# Reading a Minibinder Interface on Spectinomycin 9-O-Adenylyltransferase

An arginine reaches out from a target helix and hydrogen-bonds to the binder's backbone, with hydrophobic side chains close by. It belongs to spectinomycin 9-O-adenylyltransferase, a bacterial antibiotic-resistance enzyme, paired here with an 83-residue minibinder. Every structure and every verdict below comes from computation, with no affinity measured.

Target sequence: MAIVLAQARKNSISLFGPDSSSILVSVPLTDIRRAIKDSLPELIEGIKGDERNVILTLARMWQTVTTGEITSKDVAAEWAIPLLPKEHVTLLDIARKGYRGECDDKWEGLYSKVKALVKYMKNSIETSLN

Starting binder: MKLIEVDARKLSPEEQAEAFRKALLRALFHLVMIGDDDPDPKLAAKREPEIVIVTITTPEGTTVYIFIKDKDGNITLRIYPFN

Modelled complex:
């Protein structure tokens, strides 16, 4: 059963099902872009102790504002890696592998590199939103 | 748990509809785009439900929308009408 958010918004119909990843596909891109813009500060502010999730969510947001596509966190990271400066690739790839269970990602001692990656992706998202 | 509160008591019917739409989208965006969905079965088994509560207040009363994303990623909605 799929949830049709856009239809519920306009026609007051709410449908809920097990495939939550498809809920946003029918939502107008302008609404998604606004949600991304409004969510960025709060997301980044919560990064300590949630580094993998924040980094991968930024990759999702970046892909969506750039291409209009909504994909899983690991697919979005694969999309973003070729677009990164070399100094940022390793940390995004660590996050991607950690998400897939392929490594035991640890972020202690990496705070300055994580901040630099986050700043790069945040700026890229904001540029695409303008 | 995330709380989204909408005071629509002084909004026109059109403004109420738009505020409602934006609040519901914000709740679903939080659960779908931001929420934890790691595919590792060991992490998924220990995953706690994620909850977003939306309250919308009109002159007729407050309605509470509770969005719950369970450990398997299913999203359910409970609606509690108030007067």
């Amino acid at each position: 059963m799929a949830i049709v958010l856009a239809q519920a918004r306009k026609n007051s119909i709410s449908l809920f099902g097990p495939d939550s990843s498809s809920i946003l596909v029918s939502v107008p891109l302008t609404d998604i872009r606004r949600a991304i813009k409004d969510s960025l500060p709060e997301l980044i502010e919560g990064i300590k102790g949630d580094e993998r999730n924040v980094i991968l969510t930024l990759a999702r947001m970046w892909q969506t504002v750039t291409t209009g596509e909504i994909t899983s966190k690991d697919v979005a990271a694969e999309w973003a890696i070729p677009l990164l400066p070399k100094e940022h690739v390793t940390l995004l790839d660590i996050a991607r592998k950690g998400y897939r269970g392929e490594c035991d990602d640890k972020w202690e001692g990496l705070y300055s590199k994580v901040k630099a990656l986050v700043k790069y992706m945040k700026n890229s998202i904001e540029t695409s939103l303008n | 748990m995330k709380l989204i509160e909408v005071d629509a008591r002084k909004l026109s019917p059109e403004e109420q509809a738009e505020a409602f739409r934006k609040a519901l989208l914000r709740a679903l965006f939080h659960l779908v785009m931001i929420g934890d969905d790691d595919p590792d079965p060991k992490l998924a088994a220990k995953r706690e439900p994620e909850i977003v509560i939306v309250t919308i207040t009109t002159p007729e009363g407050t309605t509470v929308y509770i969005f719950i994303k369970d450990k398997d990623g299913n999203i359910t909605l409970r609606i509690y009408p108030f007067n």

That arginine is target R60. Each round makes one or more substitutions in the parent, the best binder so far, and they carry forward only if predicted affinity rises.

## The helix tip and its loop

Round 1 makes M33Q near the end of the binder's first helix, where methionine lies against target L24 and R60 and its backbone bonds to R60. Predicted affinity falls sharply. The variant has no reliably modelled placement, probably because a polar amide is a poor replacement for methionine on this hydrophobic surface.

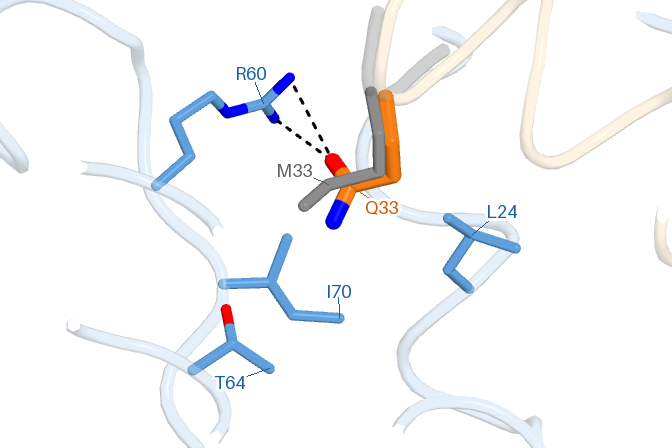
M33Q beside target L24, R60, T64 and I70, with the old side chain gray, the new one orange and target residues blue. These views use one predicted model apiece and draw its polar contacts as dashes; the description keeps to bonds found in a majority of the models.

Round 2 tries G35V in the following loop, where the glycine backbone hydrogen-bonds to target K73. Predicted affinity rises, and this variant becomes the parent. Valine keeps that bond without adding a contact, so the contacts do not explain the gain. Replacing a flexible glycine may steady the loop.

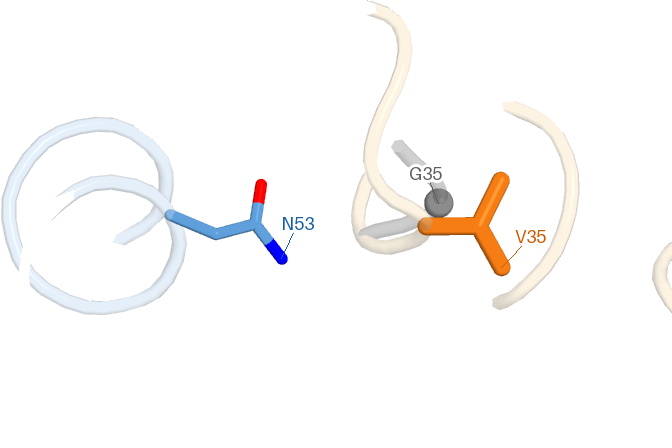
G35V near target N53.

In round 3, V35A trims the same residue, still bonded to target K73. Predicted affinity holds level, and valine stays. Alanine preserves the backbone bond, suggesting that valine's branches add little.

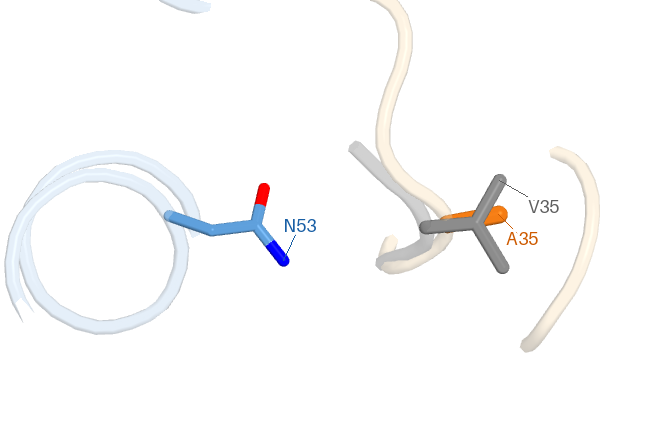
V35A near target N53.

## The edge strand and the helix face

Round 4 brings L77V to the binder's fourth strand, where leucine pairs its backbone with target I13 and leans on target L15. There is little change in predicted affinity. Valine only grazes target S12 and I13; the rest of the interface may compensate.

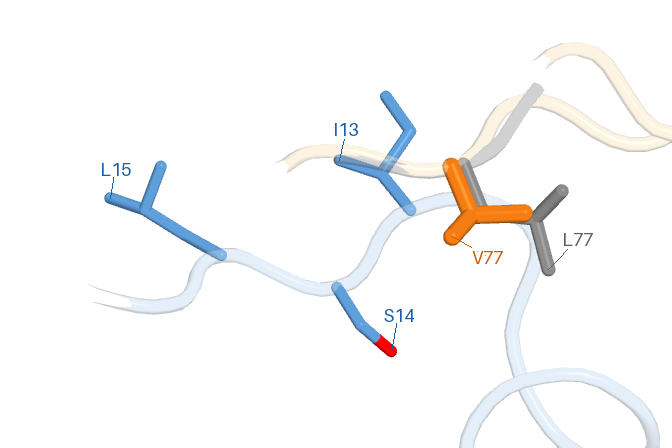
L77V opposite target I13, S14 and L15.

Round 5 makes V32G. This helix valine rests against target S20, S21 and L24, with its backbone bonded to target R60. A steep fall in predicted affinity follows, and no dependable complex emerges. Glycine removes hydrophobic surface and probably loosens the helix turn that meets the arginine.

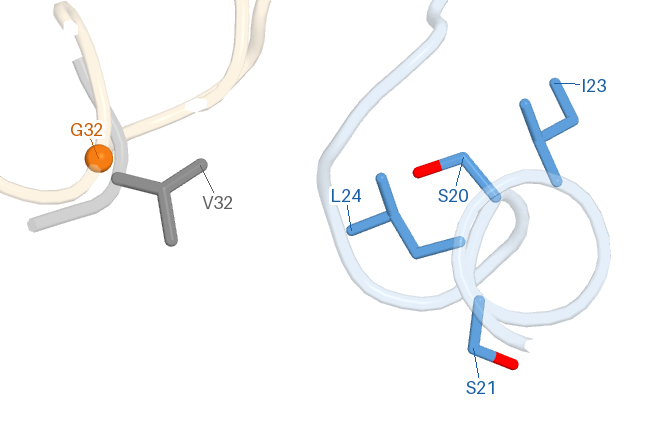
V32G among target S20, S21, I23 and L24.

Round 6 combines L28Y and F29Y. The leucine touches target I23, while the phenylalanine sits among target A35, I36, S39 and M61. Predicted affinity falls a long way. Binder Y28 bonds to the backbone of target S20 and Y29 keeps most of the old contacts, so these hardly explain the loss. Crowding or a buried hydroxyl may be responsible, but neither substitution is isolated.

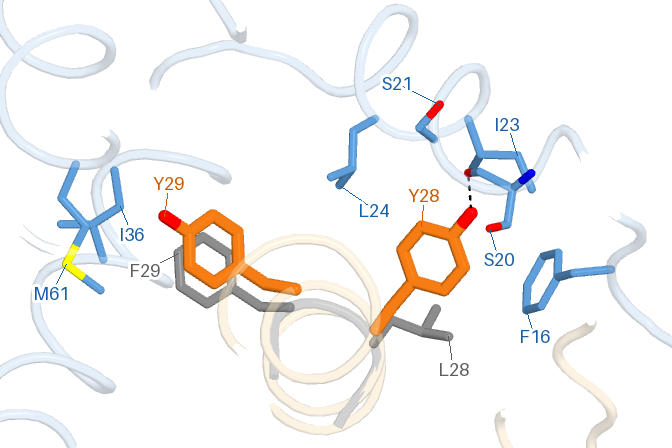
L28Y and F29Y with target S20, I23, L24, I36 and M61.

Round 7 reverses a charge with E18R, at a helix position lacking any steady target contact. Predicted affinity is essentially unchanged. Arginine finds no lasting partner either, which likely explains the indifference.

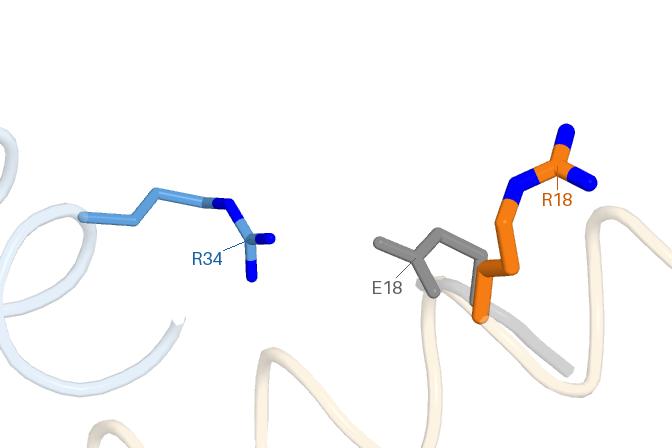
E18R near target R34.

Round 8 pairs V32P with M33I, replacing residues that both touch target L24 and bond through their backbones to target R60. Predicted affinity falls heavily, and the binder cannot be placed with confidence. Proline may distort the helix, and branched isoleucine may fit poorly where methionine lay; their effects cannot be separated here.

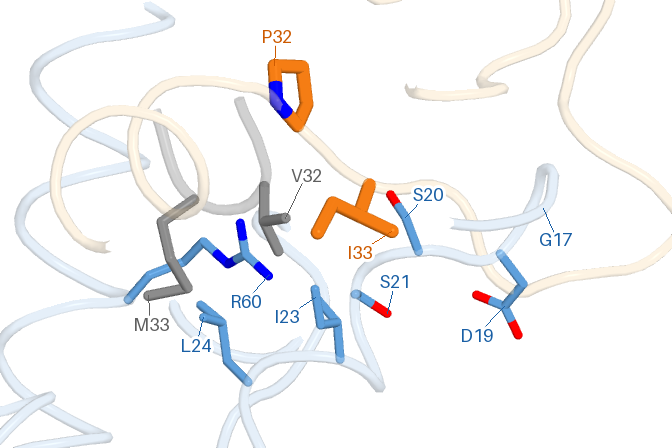
V32P and M33I laid onto the parent's pose, near target S20, S21, L24 and R60.

## The rim of the site

Round 9 introduces N74D on the fourth strand, where asparagine touches target G17. Predicted affinity scarcely moves. Aspartate just brushes target G17 and P18, as might be expected of a peripheral position.

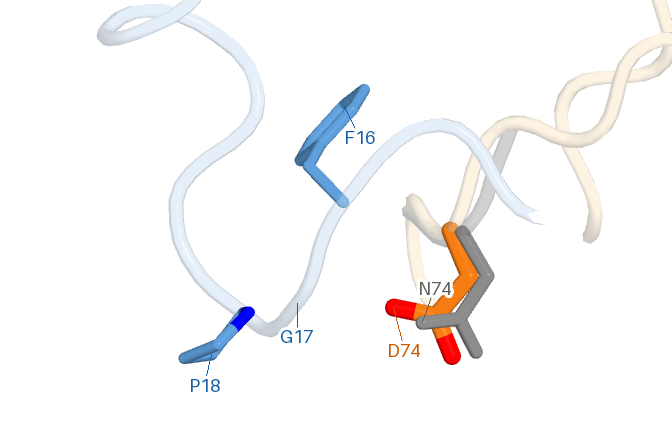
N74D beside target F16, G17 and P18.

Round 10 makes K22Y in the first helix, where lysine has only glancing contact with target D38. Predicted affinity rises sharply, and Y22 joins V35 in the parent. Tyrosine lies along target R34 and hydrogen-bonds to its backbone and to target D38. Binder R26 also gains contact with target A35 and D38, and binder F29 with target I32. The ring probably suits the arginine's long side chain while holding a hydroxyl near polar partners.

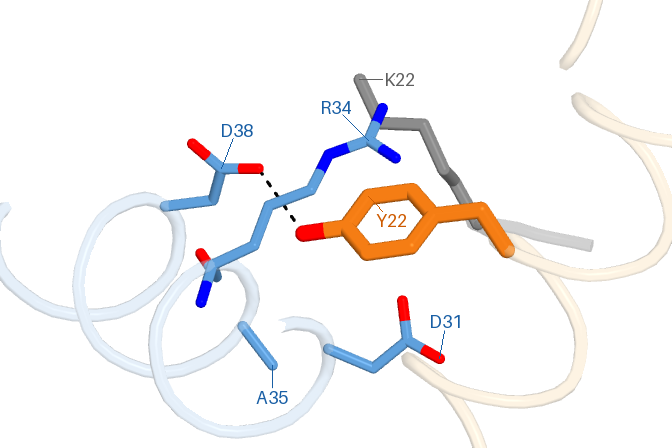
K22Y facing target D31, R34, A35 and D38.

Round 11 tests L25I, where leucine meets target V27 and D31. Predicted affinity stays about the same. Isoleucine reaches the same residues, so either hydrophobic shape seems adequate.

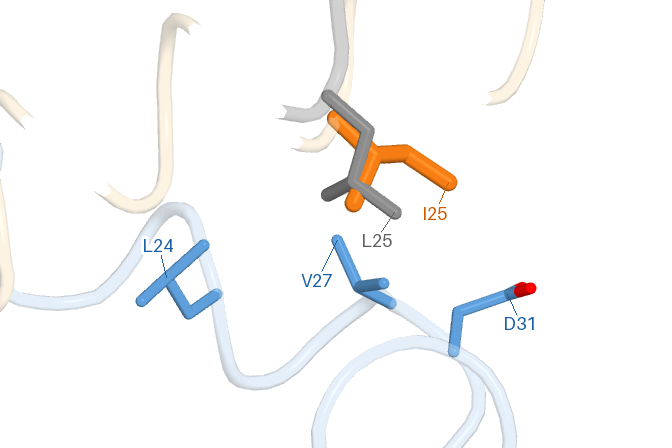
L25I beside target L24, V27 and D31.

Round 12 joins R21H to F82S. The arginine forms a salt bridge with target D31 but lies near the like charge of target R34; the phenylalanine has no steady partner. The pair leaves predicted affinity level. Histidine loses both attraction and repulsion, which may cancel, and serine merely skims target R9.

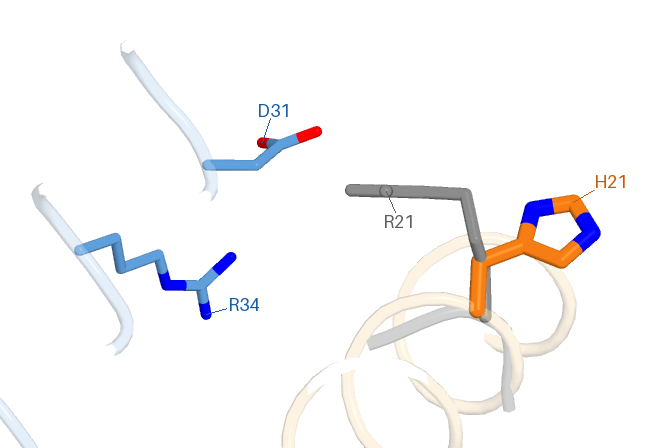
R21H near target D31 and R34.

## The hydrophobic center and its flanks

Round 13 combines F29V and K69Y. The phenylalanine nestles among target I32, A35, I36 and M61, while the lysine, on the third strand, grazes target S20. Predicted affinity falls far below the parent's. Valine reaches only target L24 and A35, and the binder loses polar links to target R52, N53 and K73. Since Y69 remains marginal, the missing ring at 29 is the likelier cause, though it is not tested alone.

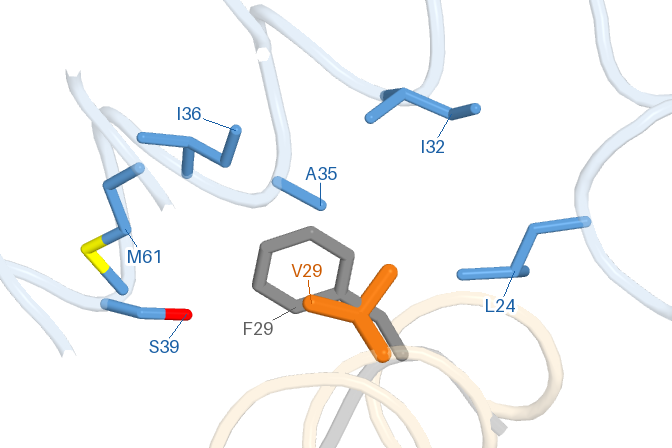
F29V among target L24, I32, A35, I36 and M61.

In round 14, F82L alters a residue near the binder's C-terminus with no persistent target contact. Predicted affinity is about level. Leucine makes none either, so the position probably lies outside the working interface.

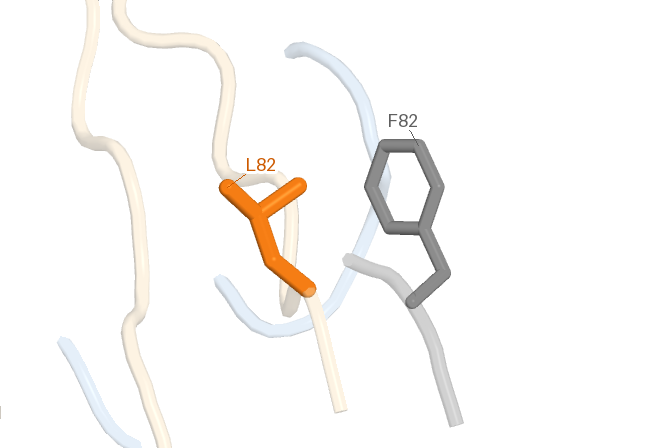
F82L with the parent laid onto the new pose and no target residue close enough to draw.

Round 15 makes V35T and I75W. The valine backbone bonds to target K73, while the isoleucine meets target L15 and F16 through both backbone pairing and its side chain. Predicted affinity falls. Both positions keep their backbone bonds, but tryptophan's side chain leaves target L15 and lies against target F16, S20 and I23. Binder F29, V32 and I34 also lose contacts. The large ring may nudge the helix, although threonine could share the blame.

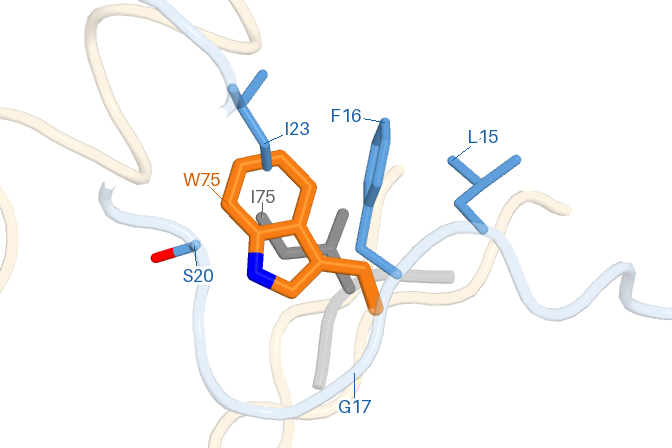
I75W against target L15, F16, S20 and I23.

Round 16 places I34N at the helix tip. Isoleucine touches target T57 and M61, and its backbone bonds to target N53 and K73. The result is a fall in predicted affinity. Asparagine keeps target N53 and T57 but loses M61 and K73, suggesting that a hydrophobic side chain helps seat the tip.

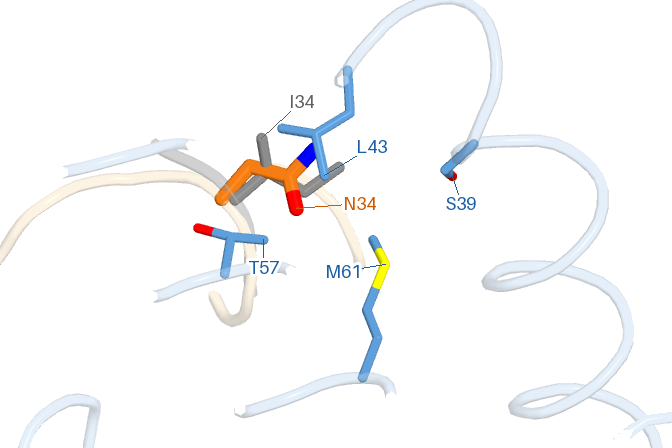
I34N among target S39, L43, T57 and M61.

Round 17 tries V32P alone, where valine touches target S20 and L24 and its backbone bonds to target R60. Predicted affinity falls steeply, with no trustworthy placement. Proline is thus damaging even without M33I. Like glycine, it probably disrupts the helical geometry needed here.

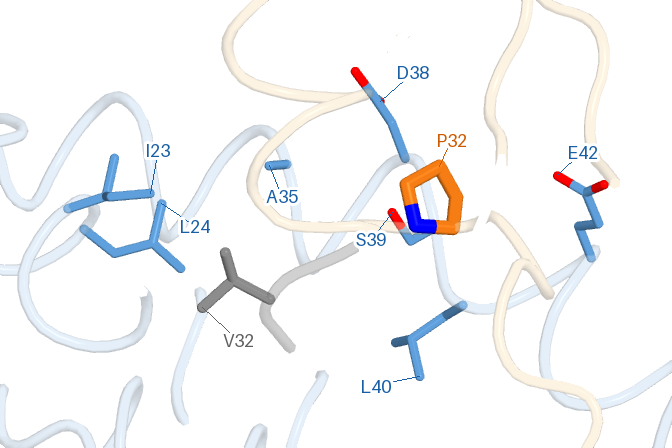
V32P laid onto the parent's pose, with target I23, L24, A35, D38 and S39.

## The acidic loop and the outer contacts

Round 18 combines R21L and D38Q. Binder R21 pairs with target D31, while binder D38 forms a salt bridge with target R52 and touches target Y99. Predicted affinity shows no clear change. Leucine has no steady partner, and glutamine bonds to the backbone of target G98 and Y99. Binder D36 takes over the bridge to target R52, perhaps cushioning the change.

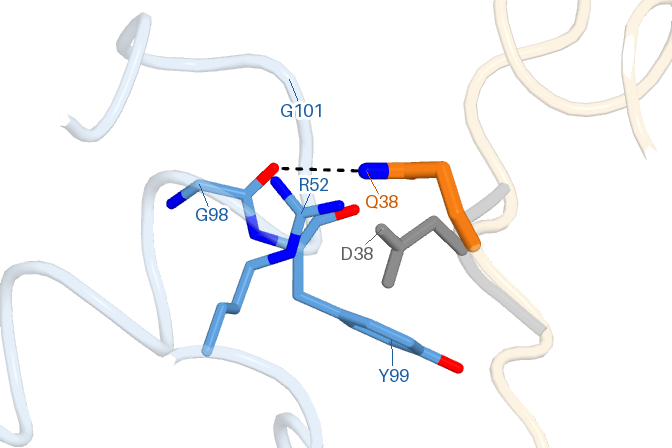
D38Q near target R52, G98, Y99 and G101.

Round 19 pairs D38S with R78D. The loop aspartate engages target R52 and Y99, and the strand arginine rests on target S12. Predicted affinity rises, and both substitutions are kept. Serine bonds to the backbone of target Y99, D78 hydrogen-bonds to target S12, and binder D36 again bridges to target R52, though binder D37 loses its bridge to target K73. Short polar side chains may fit these edges better, but neither substitution can take sole credit.

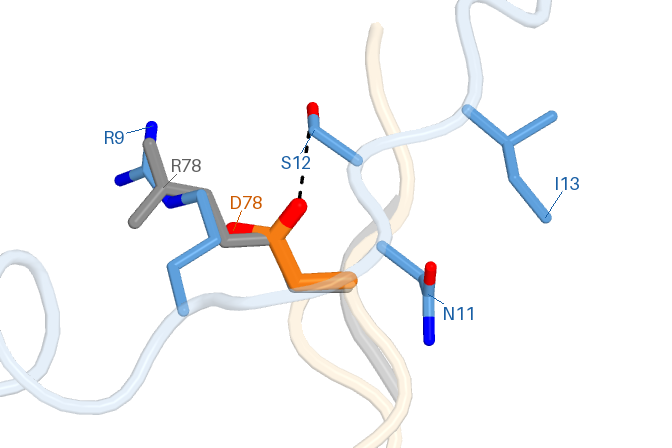
R78D beside target R9, N11, S12 and I13.

## The whole interface

The best design carries K22Y, G35V, D38S and R78D. Its interface is confidently modelled, and its predicted affinity is far above that of the start.

Final binder: MKLIEVDARKLSPEEQAEAFRYALLRALFHLVMIVDDSPDPKLAAKREPEIVIVTITTPEGTTVYIFIKDKDGNITLDIYPFN

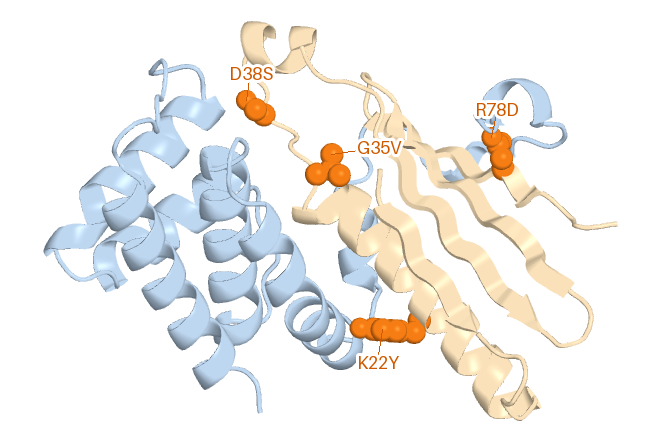
The final complex, with the target pale blue, the binder pale orange and side chains that differ from the start as orange spheres.

The predictions favor a hydrophobic helix face: phenylalanine at binder position 29, valine at 32, methionine at 33 and isoleucine at 34. These cover the surface around target L24, I36 and M61, while the backbone of the helix tip bonds to target R60, N53 and K73. Tyrosine at binder 22 extends the interface to target R34 and D38, and valine or alanine is preferred to glycine at binder 35.

Along the strand, the favored design pairs binder I75 and L77 with target I13, L15 and F16. At the edges, serine at binder 38 and aspartate at 78 are favored together. Binder positions 18, 21, 25, 74, 77 and 82 tolerate the substitutions tried.

The predictions argue against glycine or proline at binder 32 and polar amides at 33 or 34. Less certainly, since they appear only in paired substitutions, they also discourage tyrosines at 28 and 29, a small side chain at 29 and tryptophan at 75.